The target is an SDR family oxidoreductase from Halocatena, possibly just one domain of it: MAHDAFGGIDILVNNAGGSFGEDGKVHTVDTSTWEKSLGANLTGPYLCSREVIPLMAEGGGGSIVHVSTANALTGIGATAYSAAKAGLYALSRMIAVHYGPHDIRSNVISLGTIMTEQRQERMNNPPTETHQELLDEYPLGRFGWPEEVADTVLFLASSRSSFVTGVEFPVDGGLTAGLSQQFHRPVSNVEETPHRRSR

The starting binder is a nanobody, numbered sequentially along its chain: QVQLVESGGGLVQAGDSLRLSCAASGLTIDYARMGWFRQAPGREREFVASISSTGNTAYGTDSVKGRFAISRDNAKNTMYLQMNSLKPEDTAVYYCAALLITADLTAQIYWGQGTQVTVSS

The site includes the target's N-terminal loop around Phe6 and Asp10, the helix carrying Val149 to Leu154, and the following loop with Arg160. Every structure here is computed and every binding outcome inferred, with nothing measured. Each candidate is built on, and compared with, the best design so far, called the template.

Q: Is Leu99→Trp/Thr106→Pro predicted to compromise binding?

A: Yes, severely, and no reliable pose emerges. In CDR3, Leu99 rests against the target's His3 and Phe6, while Thr106 grazes its Met1. Tryptophan may be too bulky, or proline may distort the loop. The template stands.

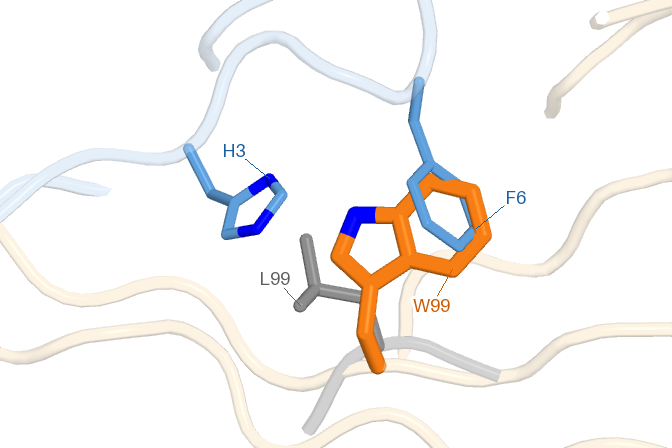
Leu99→Trp laid onto the template's pose near target His3 and Phe6, with the old side chain gray, the new one orange and target residues blue. Only one of the repeated predictions is pictured each time, with dashes for its possible hydrogen bonds; the discussion ignores those that don't recur across predictions.

Q: How does Tyr31→Asp/Arg33→Asn/Ala103→Ile/Leu105→Ser compare with the template?

A: It probably underperforms by far, with no credible complex modelled. CDR1 gives up Tyr31's hydrogen bond to target Arg160 and Arg33's salt bridge to target Asp10. In CDR3, Ala103 meets target Pro146 and Glu147, and serine seems a poor substitute for Leu105 against target Val149, Ala150 and Val153. No single mutation can be blamed.

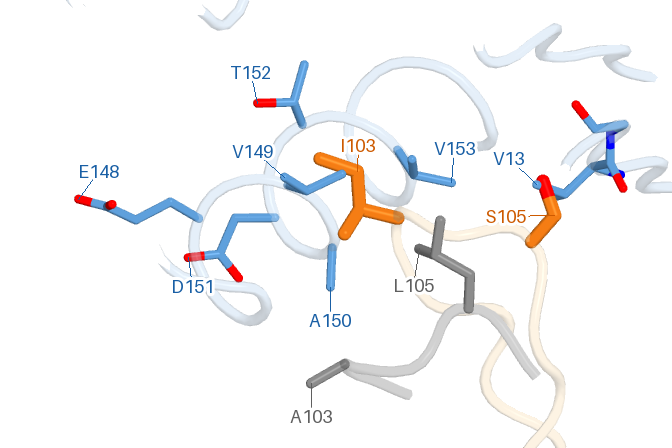
Leu105→Ser and Ala103→Ile laid onto the template's pose, with target Val149, Ala150 and Val153.

Q: Is the Ser53→Thr candidate expected to bind worse?

A: No, better, and it becomes the template. Either side chain at this CDR2 position only brushes the target's Asp10 and Ala157 to Ser159. Elsewhere, binder Leu105 picks up target Val13, and binder Asn56 loses its hydrogen bond to the backbone of target Gly59. These contacts do not clearly explain the gain.

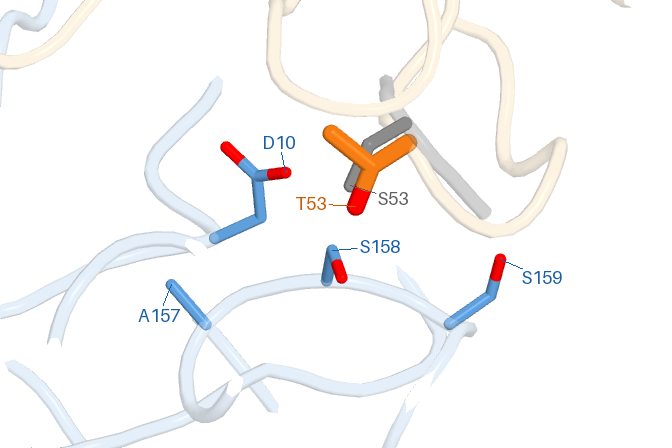
Ser53→Thr beside target Asp10, Ala157, Ser158 and Ser159.

Q: Is predicted binding diminished by Ile101→Asp?

A: Yes, greatly, and the pose becomes uncertain. CDR3's Ile101 makes only light contact with the target's Ile11, Val13 and Leu154, but all are hydrophobic. Aspartate would probably shed water there without finding a compensating partner. Isoleucine stays.

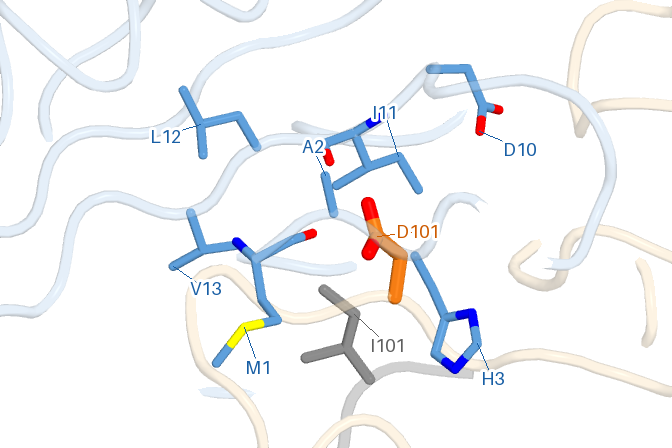
Ile101→Asp laid onto the template's pose, near target Ile11 and Val13.

Q: What consequence does Tyr31→Asp/Ala97→Gly/Leu99→Glu/Leu105→Glu have?

A: Predicted binding becomes much weaker, with no dependable pose. The binder's Ala97 and Leu99 help enclose target Phe6, Tyr31 covers target Leu154, and Leu105 lies on target Val13, Ala150 and Val153. Putting acids against these nonpolar surfaces is plausibly costly, and glycine removes further packing.

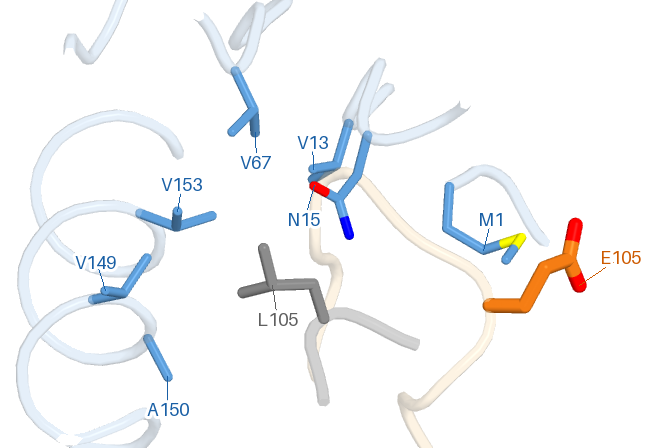
Leu105→Glu laid onto the template's pose, among target Val13, Val149, Ala150 and Val153.

Q: Is Arg33→His/Ser50→Asp likely to gain or lose affinity?

A: It is likely to lose a great deal, and cannot be placed confidently. Histidine is shorter than the binder's Arg33 and mostly neutral, ill suited to pairing with target Asp10. CDR2's Ser50 hydrogen-bonds to the backbone of target Phe6, where aspartate would bring a charge beside the aromatic ring. Either could be responsible.

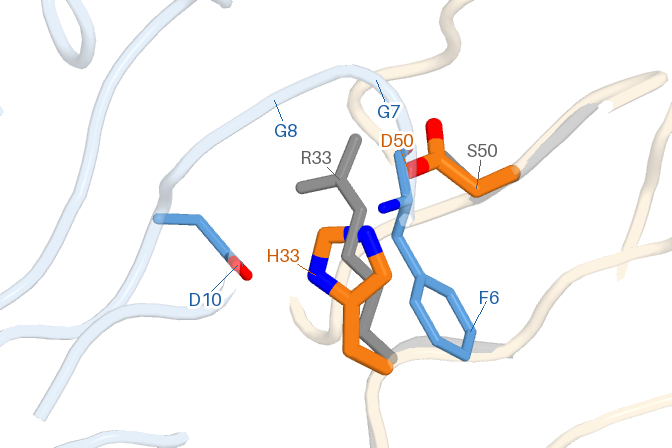
Arg33→His and Ser50→Asp laid onto the template's pose, with target Phe6, Gly7, Gly8 and Asp10.

Q: Does Tyr31→Met/Ser52→Asn/Ala97→Gly/Leu105→Phe compromise modelled binding?

A: Yes, heavily, leaving no trustworthy pose. Methionine cannot repeat binder Tyr31's hydrogen bond to target Arg160, asparagine enlarges Ser52 beside target Asp10, and glycine withdraws Ala97's methyl from target Phe6. Phenylalanine keeps binder position 105 hydrophobic but may crowd the target's helix. Their effects cannot be separated.

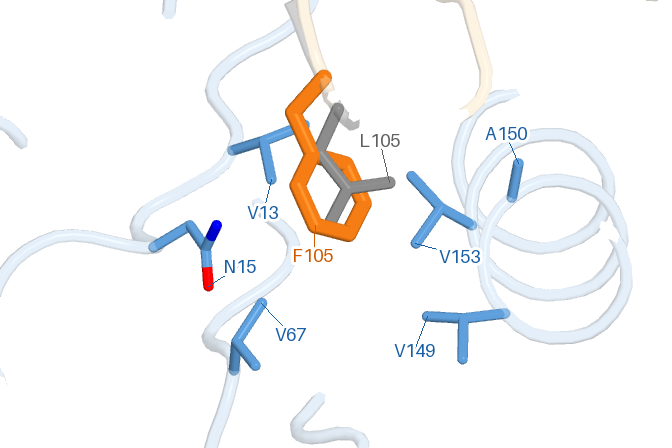
Leu105→Phe with target Val13, Asn15, Val149, Ala150 and Val153.

Q: How does Tyr31→Phe/Thr54→Gly fare against the template?

A: It probably outperforms the template, and so replaces it. The binder's Phe31 still lies against target Leu154, Ser158 and Arg160, so the lost hydrogen bond to Arg160 appears dispensable. In CDR2, Gly54 scarcely reaches target Ser159, which Thr54 touched, but neighbouring Thr53 now hydrogen-bonds with that serine and contacts target Ser158. Glycine may let the loop settle closer, though neither mutation is tested alone. Binder Leu105 lets go of target Val13.

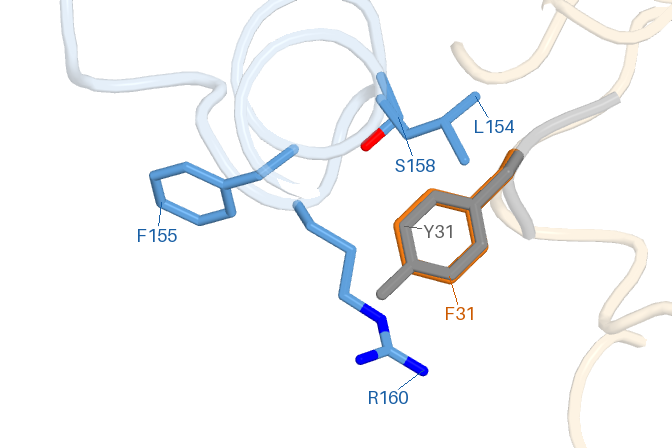
Tyr31→Phe beside target Leu154, Phe155, Ser158 and Arg160.

Q: Should Arg33→Ile/Ser50→Arg/Asn56→Arg/Leu105→Val be expected to bind worse?

A: Yes, far worse, with no convincing pose. Isoleucine at binder position 33 cannot form a salt bridge to target Asp10. Long arginines may not fit where Ser50 and Asn56 hydrogen-bond to the target's backbone at Phe6 and Gly60, and valine shortens Leu105's reach toward the target's helix. The template is kept.

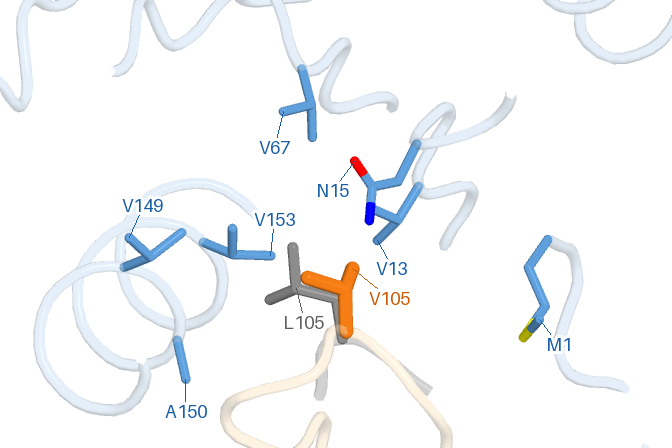
Leu105→Val with target Asn15, Val149, Ala150 and Val153.

Q: Does Ala58→Thr diminish predicted binding?

A: Yes, though less drastically than the earlier losses. Both alanine and threonine at this CDR2 position sit against target Gly7, so the contacts alone give no reason. A branched, polar side chain may fit less comfortably so near the target's backbone. Alanine stays.

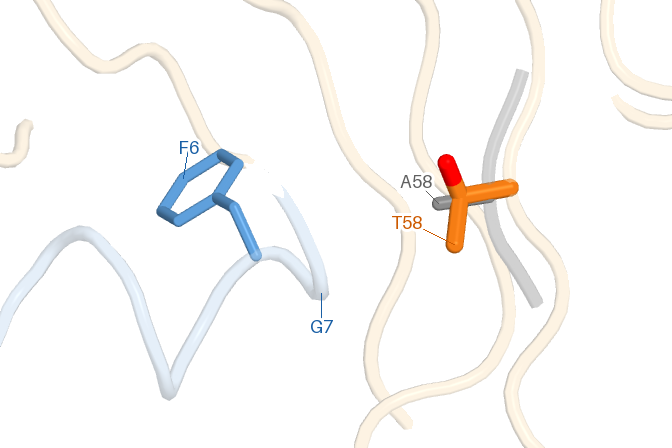
Ala58→Thr next to target Phe6 and Gly7.

Q: What does Phe31→Ser/Arg33→Pro do to binding?

A: Binding is predicted to weaken sharply, and the pose is unresolved. Serine removes the binder's ring from target Leu154, Ser158 and Arg160. Proline forfeits the salt bridge to target Asp10 and could also bend CDR1. Both may contribute.

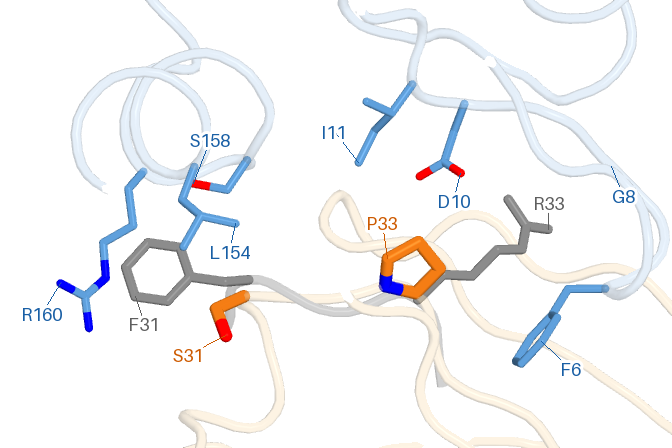
Arg33→Pro and Phe31→Ser laid onto the template's pose, with target Phe6, Asp10, Leu154 and Arg160.

Q: Would Gly35→Ile/Ile109→Ser likely gain or lose affinity?

A: A large loss is likely, and no firm pose is found. Both binder positions border target Phe6, Gly35 only just and CDR3's Ile109 more closely. Isoleucine at 35 may fill space the ring needs, while serine at 109 would strip away some of its hydrophobic cover.

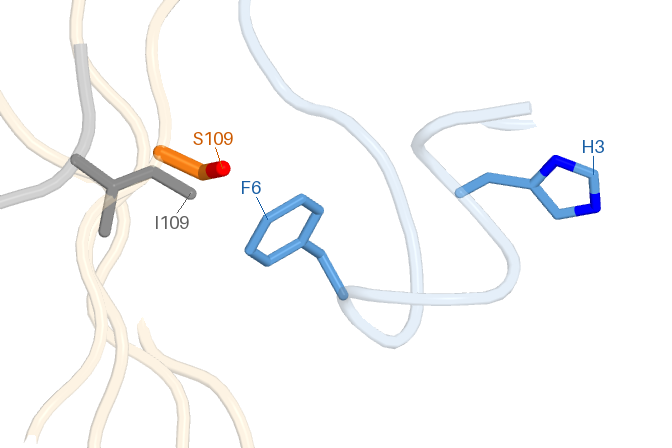
Ile109→Ser near target His3 and Phe6.

Q: Is Ile29→Val/Ile101→Val/Ala103→Ile/Ala107→Leu predicted to compromise binding?

A: No, it is an improvement and becomes the template. Binder position 29 has no lasting target contact either way. In CDR3, position 101 shifts from target Val153 to Val13, and Ile103 adds target Pro146 to alanine's contact with Glu147. Where Ala107 simply touched target His3, Leu107 hydrogen-bonds to it through the backbone and reaches target Ile11. Binder Thr53 trades one hydrogen bond with target Ser159 for one with Asp10, against which binder Arg33 packs less. Fuller hydrophobic coverage may explain the gain, but the credit belongs to the set.

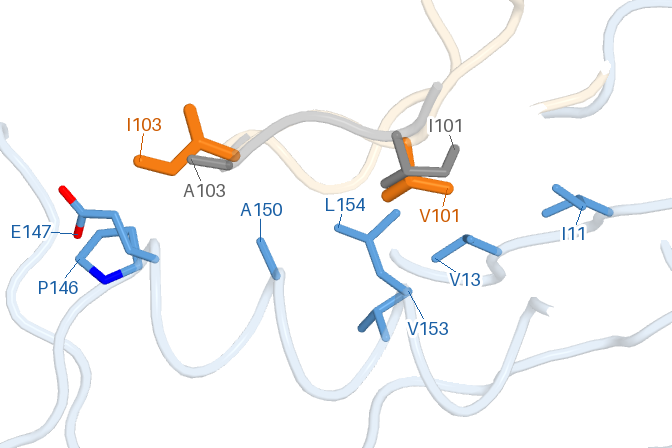
Ile101→Val and Ala103→Ile with target Val13, Pro146, Glu147 and Val153.

Q: How does Asp30→Thr/Arg33→Lys/Ser50→His/Ala58→Tyr measure up to the template?

A: It probably falls far short, with no reliable complex. Threonine gives up binder Asp30's salt bridge to target Arg160. Lysine retains Arg33's charge but lacks its flat, hydrogen-bonding guanidinium group. Rings at binder positions 50 and 58 may crowd target Phe6 and Gly7, so lysine cannot be judged separately.

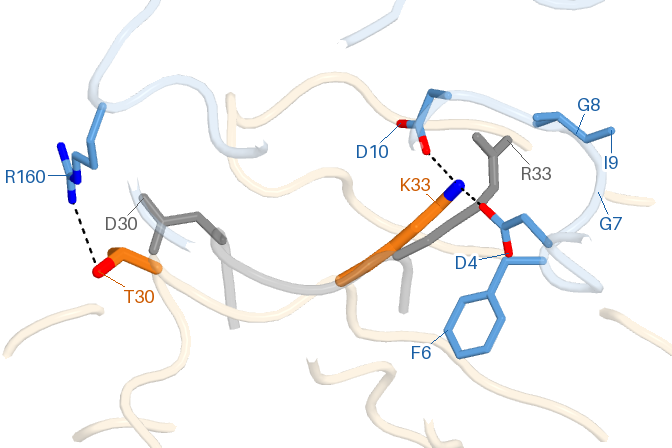
Arg33→Lys and Asp30→Thr with target Phe6, Gly8, Asp10 and Arg160.

Q: Is the Arg33→His candidate predicted to bind worse?

A: Yes, far worse, and this mutation alone leaves the pose in doubt. The binder's Arg33 lies along target Phe6 and Gly8 while pairing with Asp10, and histidine probably lacks the reach and charge to do both. This could also account for the earlier Arg33→His/Ser50→Asp result.

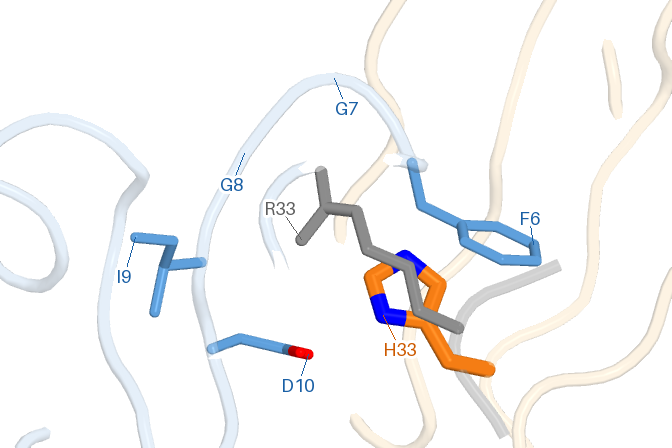
Arg33→His with target Phe6, Gly8 and Asp10.

The best design carries Ile29→Val/Tyr31→Phe/Ser53→Thr/Thr54→Gly/Ile101→Val/Ala103→Ile/Ala107→Leu. It has a confidently modelled interface and is predicted to bind far better than the starting nanobody.

Its sequence is: QVQLVESGGGLVQAGDSLRLSCAASGLTVDFARMGWFRQAPGREREFVASISTGGNTAYGTDSVKGRFAISRDNAKNTMYLQMNSLKPEDTAVYYCAALLVTIDLTLQIYWGQGTQVTVSS

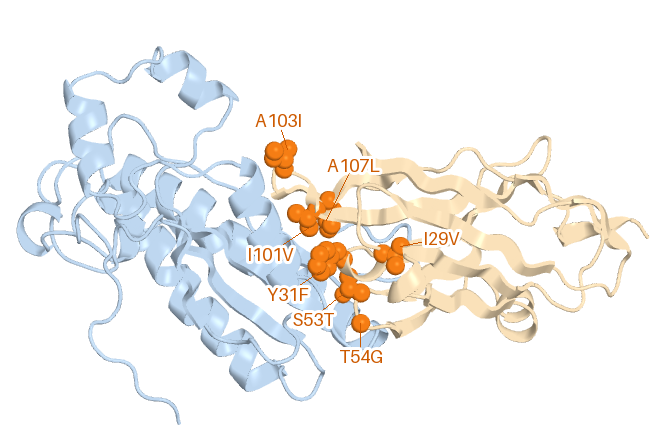
The whole final complex, with the target pale blue, the binder pale orange and side chains that differ from the start as orange spheres.

Q: What does this target want from a binder?

A: The predictions favor a largely hydrophobic enclosure for target Phe6, built from the binder's framework Phe37 and Phe47 and CDR3's Ala97, Leu99 and Ile109, with small residues at 35, 50 and 58. They favor binder Arg33 opposite target Asp10, and retain binder Asp30 and an aromatic residue at 31 by target Arg160. In CDR2, Thr53 and Gly54 suit the loop around target Ser159. Aliphatic side chains at binder positions 100, 101, 103, 105 and 107 cover the target's helix and its strand at Ile11 and Val13.

Single mutations argue against histidine at binder position 33, aspartate at 101 and threonine at 58. Combined mutations suggest, less certainly, avoiding other replacements of the binder's Arg33 or Leu105, and added bulk or charge around target Phe6.